Biochemist: The target is the cytochrome c oxidase copper chaperone from leotiomyceta: MSSSQQKSSVAAESCPAPSIATSEAASKPKPCCVCTQEKSKRDECMLFSNAANPSVDCKSTIDQYRTCMAGFGFKV

The starting antibody Fv, numbered sequentially along each chain, is: VH: QVQLQQSGPELVRPGASVKISCKASGYTFTGRAMNWVKQRPGQGLEWIGWIFPLFDSTKYNEKFKGKATLTVDKSSSTAFMQLSSLTSEDSAVYFCATLSGRPSGYWGQGTTVTVSS VL: DIVMTQAAFSNPVTLGTSASISCRSSKSVDPSNIFNGLYWYLQRPGQSPQLLIYRISNRASGVPDRFSGSGSGTDFALRISRVEAEDVGVYYCGQWYGTPLTFGTGTKLELK

Computed backbone of the complex, before any changes:
């Protein structure tokens, strides 16, 4: 169900950062606003892997992002 | 071997939209990100964004958010870029490319978009 | 955005001699990151760009060993030994250290 991934939030495409190291109250965050470090690591591995099949080479980073997102109720 | 075959040239009016295709063969389509790059006459190369077909996940250059929309059809190994609200600034050659990794560094032949005013 | 700077023209070269093309980044690049990406492309007249070098110094498949890349920090170079006529074109460097991905403005290699 790829289309359920919040692709088109207009002005909300930006993920607000905490202004003073405190996060917002426990409202459900958007998918673009959580697990950003894990997503960056996955994307870097997939982009720069020299392997014939980067998804094998990058499995640990793929799984780390997937696990992090599952903790917020998102399937990736 | 690896080929990225793009759709043919487009002549379009200002304000319209156009959708460019990029059919991949010779490698595992879902194993690599597909990038899109703009080249205007007399100017260099400008990255538009990437899409990971495996994840159906995109990243855009902020300059092109709202202008470009990247999608894929995994069953046909085809990537698409839609450009909306066209202006003369959008007249360019557009490339799909696998810009890094192995197998990587392959570019489509380019698709010329001409926005006539 | 990381700006990549190249001279518009190389010094003209004689066939069979060496050429060097420089690229400078506006931000220092971490050479210890195995995923860092300083890349070199050749666009021959009327053609699409072609990857020559990935991650500073690695030749892409099918690229002759007379092409070599080097550099660190903000200064990078592509060296072509024994230049051949097919090497004529515009050379771009590109960076993948951060988004947006950015390219240099291109350096045209010319023969005497």
């Amino acid at each position: 169900m790829s289309s359920s991934q919040q692709k088109s939030s207009v002005a909300a495409e930006s993920c607000p950062a905490p202004s003073i190291a405190t996060s917002e109250a426990a409202s459900k965050p958007k998918p673009c606003c959580v697990c950003t470090q894990e997503k960056s690591k996955r994307d870097e591995c997939m982009l720069f892997s020299n392997a014939a099949n980067p998804s094998v080479d990058c499995k640990s980073t793929i799984d780390q992002y997937r696990t992090c997102m599952a903790g917020f109720g998102f399937k990736v | 071997q690896v080929q990225l075959q793009q759709s043919g040239p487009e002549l379009v009016r200002p304000g319209a939209s156009v959708k460019i295709s990029c059919k991949a063969s010779g490698y595992t389509f879902t194993g690599r990100a597909m990038n899109w790059v703009k080249q205007r006459p007399g100017q260099g190369l400008e990255w538009i964004g990437w899409i990971f077909p495996l994840f159906d996940s995109t990243k855009y250059n902020e300059k092109f958010k709202g202008k470009a929309t990247l999608t894929v059809d995994k069953s046909s190994s085809t990537a698409f870029m839609q450009l909306s609200s066209l202006t003369s600034e959008d007249s360019a050659v557009y490339f799909c490319a696998t810009l890094s990794g192995r197998p990587s560094g392959y570019w489509g032949q380019g698709t010329t978009v001409t926005v006539s005013s | 955005d990381i700006v990549m700077t190249q001279a518009a023209f190389s010094n003209p070269v004689t066939l069979g001699t060496s050429a060097s093309i420089s690229c400078r980044s506006s931000k220092s690049v971490d050479p210890s990151n195995i995923f860092n990406g300083l890349y070199w492309y050749l666009q021959r007249p009327g053609q699409s760009p072609q990857l020559l070098i990935y991650r500073i110094s690695n030749r892409a498949s099918g690229v002759p060993d007379r092409f070599s890349g080097s550099g660190s920090g903000t200064d990078f170079a592509l060296r072509i030994s024994r230049v051949e006529a097919e090497d004529v074109g515009v050379y771009y460097c590109g960076q993948w250290y951060g988004t947006p991905l950015t390219f240099g403005t291109g350096t045209k290699l010319e023969l005497k």

Structural biologist: Every structure and binding outcome here is computed, not measured.

Biochemist: What happens with VH R32F/F52W?

Structural biologist: It ranks lower than its parent, the starting design. In CDR-H1, VH R32 hydrogen-bonds to the backbone of target A51, which a phenylalanine side chain cannot do. In CDR-H2, VH F52 lies against target D43, M46 and L47, where tryptophan may be too bulky. The variant has no reliable placement, so either substitution could be responsible.

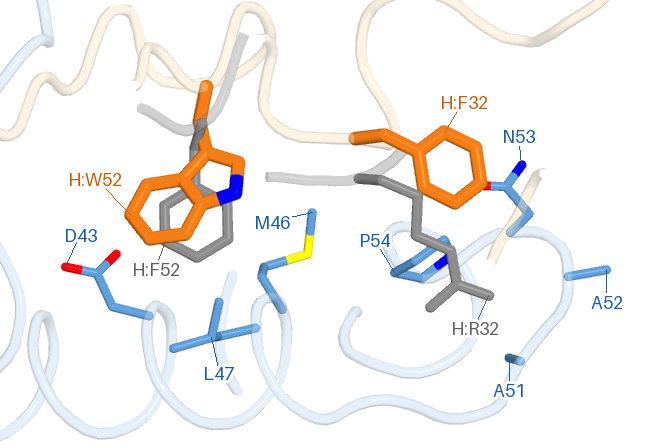
VH R32F/F52W near target D43, M46, L47 and A51, with old side chains gray, new ones orange and target residues blue. Each close-up shows one of several predicted models, with close polar atoms joined by dashes; some don't hold up in repeat predictions, and the text doesn't count them.

Biochemist: And VH F55T/R102L?

Structural biologist: The calculation disfavors it. VH F55 in CDR-H2 covers target R42, M46 and I62, while VH R102 in CDR-H3 rests on target N50. Threonine probably covers less of that largely hydrophobic patch, and leucine offers nothing polar to the asparagine, though the new contacts are uncertain.

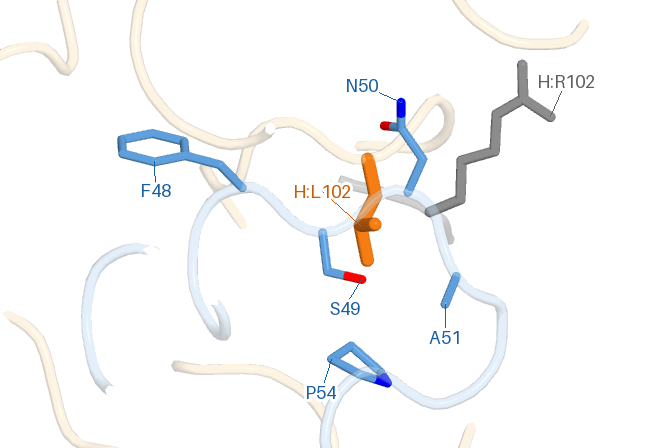
VH R102L overlaid on the parent's pose, near target S49, N50 and A51.

Biochemist: What about VH R102Y with VL Y54R?

Structural biologist: That is predicted to weaken binding. A rigid ring replaces the flexible arginine beside target N50, and a positive charge appears at VL 54, a framework position with no consistent target contact. Without a dependable model of this complex, I cannot separate the effects.

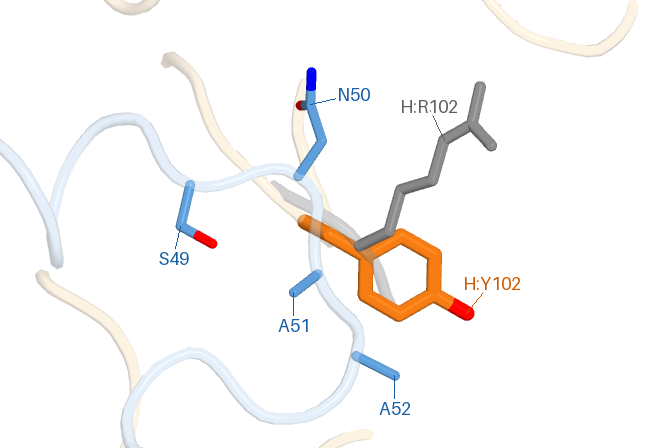
VH R102Y beside target S49, N50, A51 and A52.

Biochemist: How does VH F52Y/F55M fare?

Structural biologist: It is less likely to bind, by the model, so the starting design remains the parent. Both phenylalanines contact target M46. Tyrosine adds a hydroxyl that may be costly to bury, and methionine trades a flat ring for a flexible chain. Where they would settle is unclear.

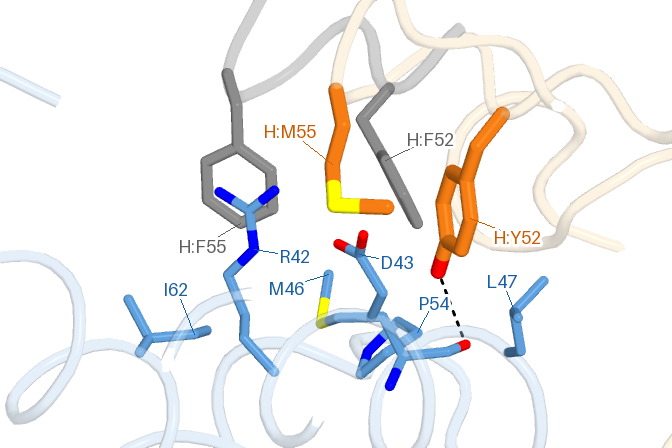
VH F52Y/F55M with target R42, D43, M46, L47 and I62.

Biochemist: What does VH G31E/R102T do?

Structural biologist: It ranks far higher and becomes the parent. VH G31 in CDR-H1 only grazes target M46 and P54, whereas glutamate lies against target N53 and P54 and hydrogen-bonds to both the backbone and side chain of target S55. That serine sits near the start of a helix, where a carboxylate can accept bonds from exposed backbone amides. Meanwhile, VH T102 keeps little of the contact with target N50.

The Fv also shifts, so VH S57 bonds to target R42 and framework VH K65 meets target A12. The glutamate looks like the main contributor, but this step does not isolate it.

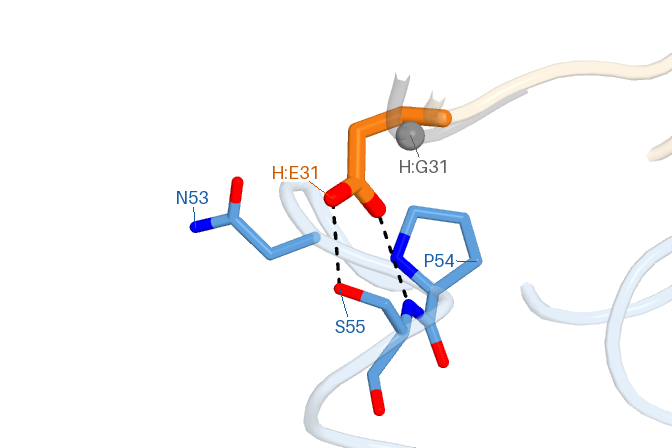
VH G31E beside target N53, P54 and S55.

Biochemist: From that parent, what about VH L54S/T58I?

Structural biologist: It is predicted to be deleterious. These CDR-H2 positions lose their faint contacts, VH 54 with target M46 and S55, and VH 58 with target K39. The Fv moves, VH E31 leaves target N53, and VH S57 switches its bond from target R42 to D43. These peripheral residues may help position their neighbors.

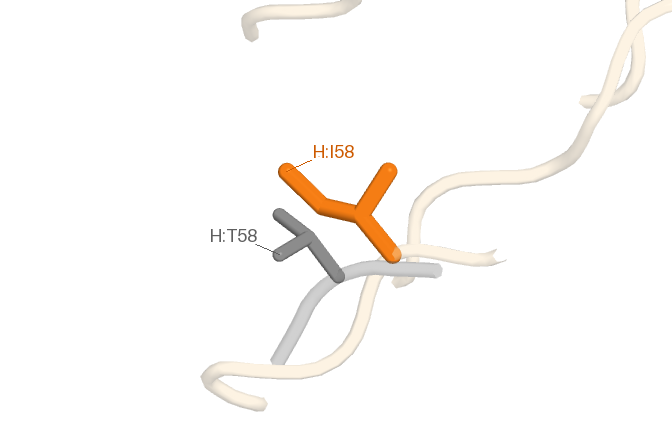
VH T58I, with no target residue near enough to draw.

Biochemist: And VH E31L/S100G?

Structural biologist: It is strongly disfavored by the calculation. Leucine cannot reproduce the glutamate's bonds to target S55, and glycine removes the hydroxyl of VH S100, a CDR-H3 residue that bonds to the backbone of target L47. Glycine may also loosen the loop. No convincing bound arrangement emerges.

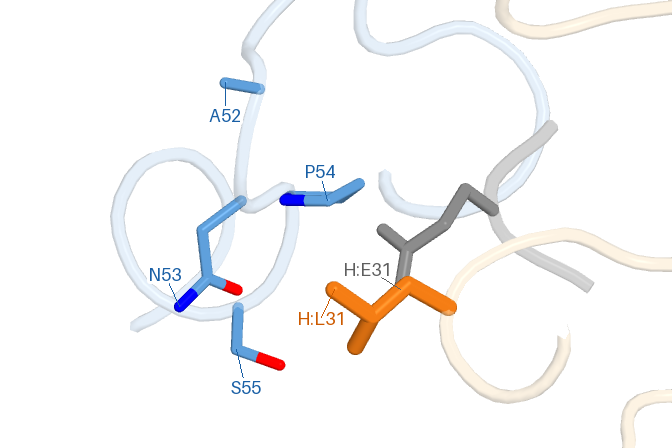
VH E31L near target A52, N53, P54 and S55.

Biochemist: Suppose the step is VH S57P with VL F35I?

Structural biologist: The design ranks far lower. Proline cannot make the serine's bond to target R42 and could distort CDR-H2. In CDR-L1, isoleucine replaces a ring that rests against target F48. Either loss is plausible, but the variant's position is too uncertain to tell.

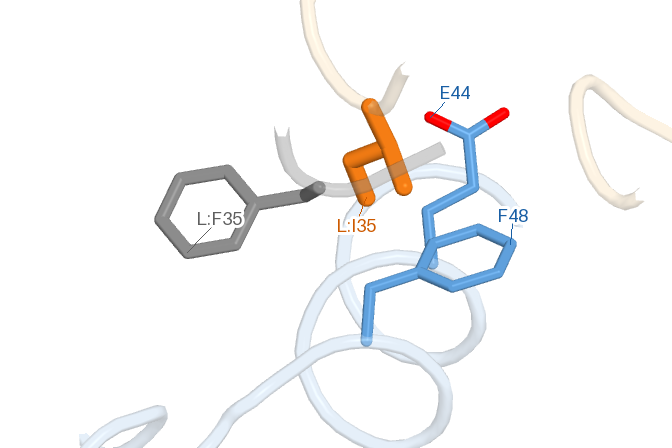
VL F35I superimposed on the parent's pose, beside target E44 and F48.

Biochemist: How about VL N36D/R55F?

Structural biologist: It is predicted to weaken binding greatly. In the parent, VL N36 contacts target F48, and VL R55 in CDR-L2 hydrogen-bonds to target N50. The new geometry is unresolved, but I suspect a cost from placing a negative charge beside an aromatic ring, losing a hydrogen-bond donor, or both.

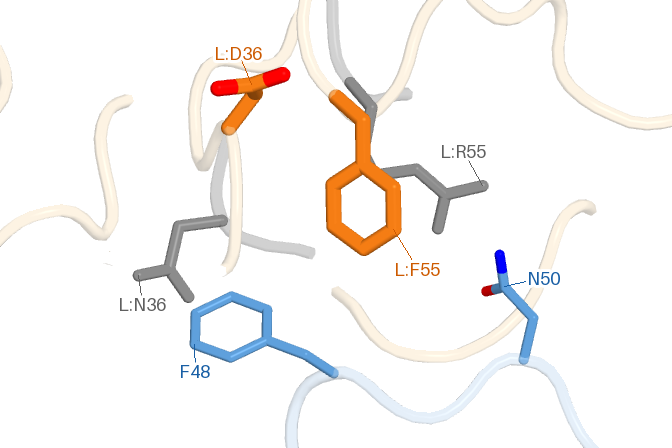
VL N36D/R55F with target F48 and N50.

Biochemist: What comes of VH F52D/S100D with VL N36D?

Structural biologist: By the model, it is much less likely to bind. Aspartates replace residues contacting target D43, M46, L47 and F48, an acidic and hydrophobic stretch. VH D52 could both lose nonpolar packing and repel target D43. With no trustworthy complex, however, no single substitution takes the blame.

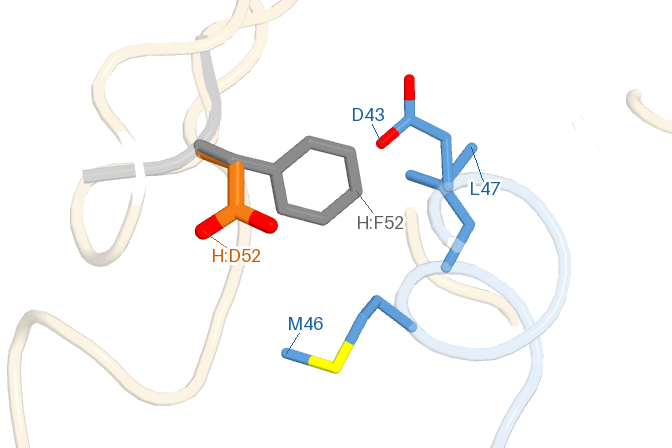
VH F52D laid onto the parent's pose, near target D43, M46 and L47.

Biochemist: And VH F29L/E31L?

Structural biologist: It is predicted to be strongly deleterious, so the parent still carries only VH G31E/R102T. VH F29 has no persistent target contact, though it may support CDR-H1 from within. VH L31 again lacks the carboxylate that bonds to target S55. The variant cannot be placed reliably, and although both steps containing VH E31L point the same way, neither tests it alone.

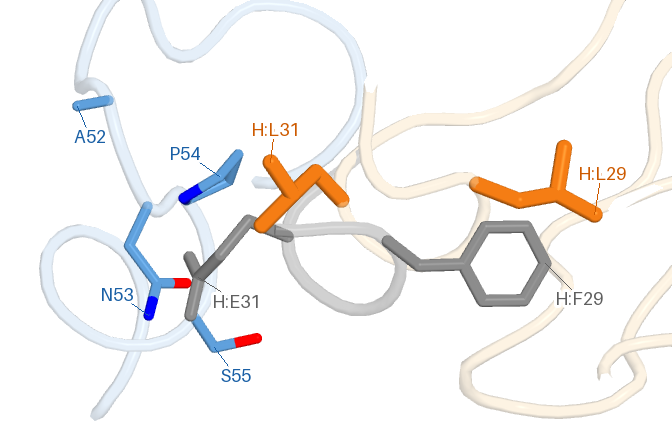
VH F29L/E31L with target A52, N53, P54 and S55.

Biochemist: What about VH F52I/T102R with VL F35Y?

Structural biologist: The calculation favors it, and all three carry forward. VH I52 keeps contact with target D43 and M46 but gives up L47, suggesting that a smaller hydrophobic residue suffices. The restored VH R102 rests on target N50 again, and VL Y35 keeps a ring against target F48.

Elsewhere, VH S57 exchanges target R42 for D43, VH E31 loses target N53, and VH K65 loses target A12. These mixed changes do not reveal which substitution helps.

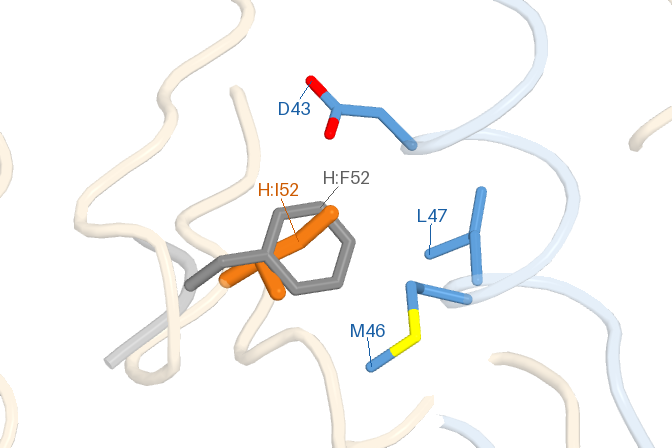
VH F52I beside target D43, M46 and L47.

Biochemist: How does VH P103L with VL P100V compare?

Structural biologist: It is predicted to strengthen binding and becomes the parent. Neither position, in CDR-H3 and CDR-L3 respectively, holds a stable target contact before or after. Yet the Fv repositions: VH E31 regains target N53, VH W50 reaches target D43, and VH S57 adds a bond to target K39. Replacing the prolines may free the loops to fit better, an indirect effect I can only infer.

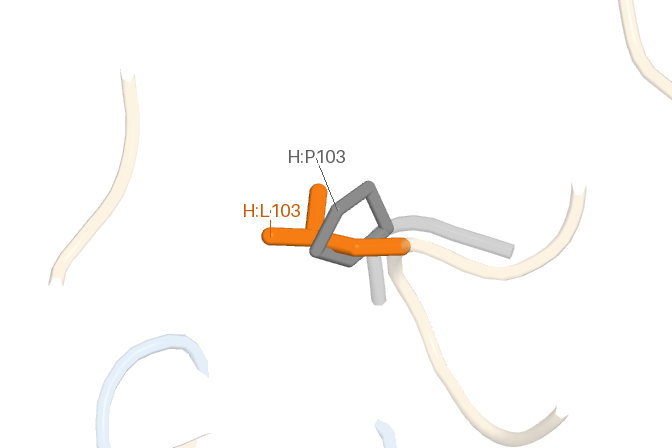
VH P103L, with no target residue within drawing range.

Biochemist: What happens with VH S100D and VL Y35W?

Structural biologist: The pair is predicted to be neutral, and the parent stays. VH D100 still touches target L47 but loses the serine's backbone bond there and its contact with target F48. VH S57 also loses its bond to target K39. VL W35 meets target E44 and F48, as tyrosine does. Either the losses matter little or the larger ring offsets them.

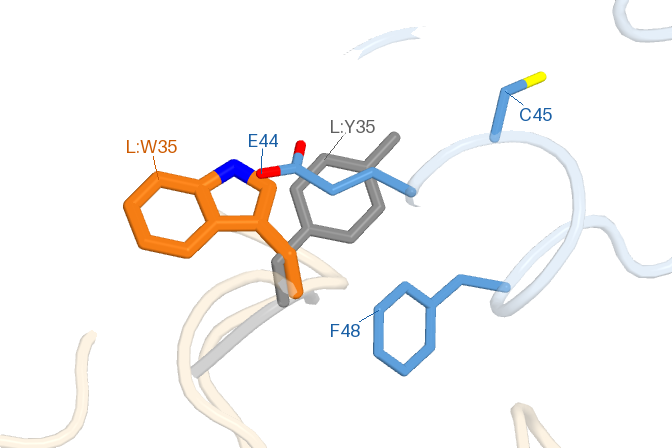
VL Y35W near target E44, C45 and F48.

Biochemist: And VH R32K/T58L?

Structural biologist: It ranks about the same and is not kept. VH R32 bonds to the backbones of target S49 and A51 and leans on P54, whereas lysine merely brushes target L47. VH 58 stays at the fringe, near target K39. The contacts do not explain why losing those bonds costs so little.

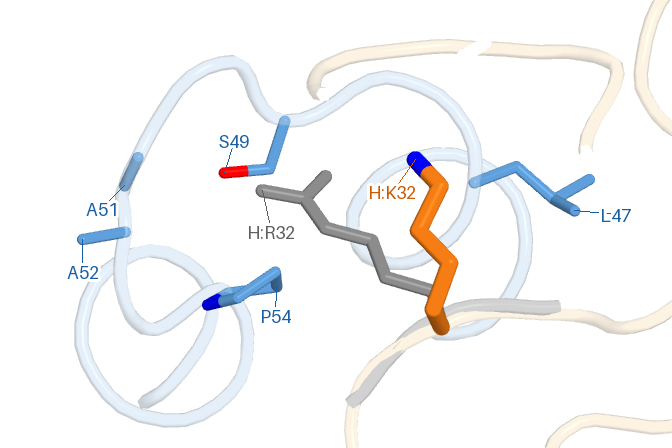
VH R32K with target L47, S49, A51 and P54.

Biochemist: Which design is best overall?

Structural biologist: The one carrying VH G31E/F52I/P103L and VL F35Y/P100V, which ranks far higher than the start and has a confidently predicted interface: VH: QVQLQQSGPELVRPGASVKISCKASGYTFTERAMNWVKQRPGQGLEWIGWIIPLFDSTKYNEKFKGKATLTVDKSSSTAFMQLSSLTSEDSAVYFCATLSGRLSGYWGQGTTVTVSS VL: DIVMTQAAFSNPVTLGTSASISCRSSKSVDPSNIYNGLYWYLQRPGQSPQLLIYRISNRASGVPDRFSGSGSGTDFALRISRVEAEDVGVYYCGQWYGTVLTFGTGTKLELK

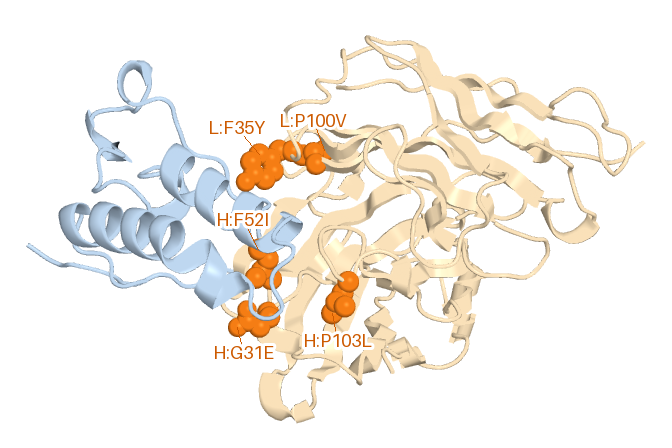
The final complex, with the target pale blue, the binder pale orange and side chains that differ from the start as orange spheres.

Biochemist: So what does this target want from a binder?

Structural biologist: The predictions favor hydrophobic cover over the helical surface bearing target M46, L47 and F48. VH W50, I52 and F55 provide it with VL Y35 and W96. Isoleucine serves at VH 52, while the higher-ranking designs all keep an aromatic ring at VL 35.

Around that core, they favor polar partners: glutamate at VH 31 for target S55, and serine at VH 57 for target K39 and D43. VH R32 and S100 bond to the target backbone and VH R102 meets target N50, though each is replaceable in some combination. Leucine at VH 103 and valine at VL 100 are favored together over the prolines.

Because the substitutions come in groups, the cautions are tentative. The predictions favor avoiding leucine at VH 31, a charge or larger ring at VH 52, loss of the ring at VH 55 or VL 35, proline at VH 57, and aspartate at VL 36 beside target F48.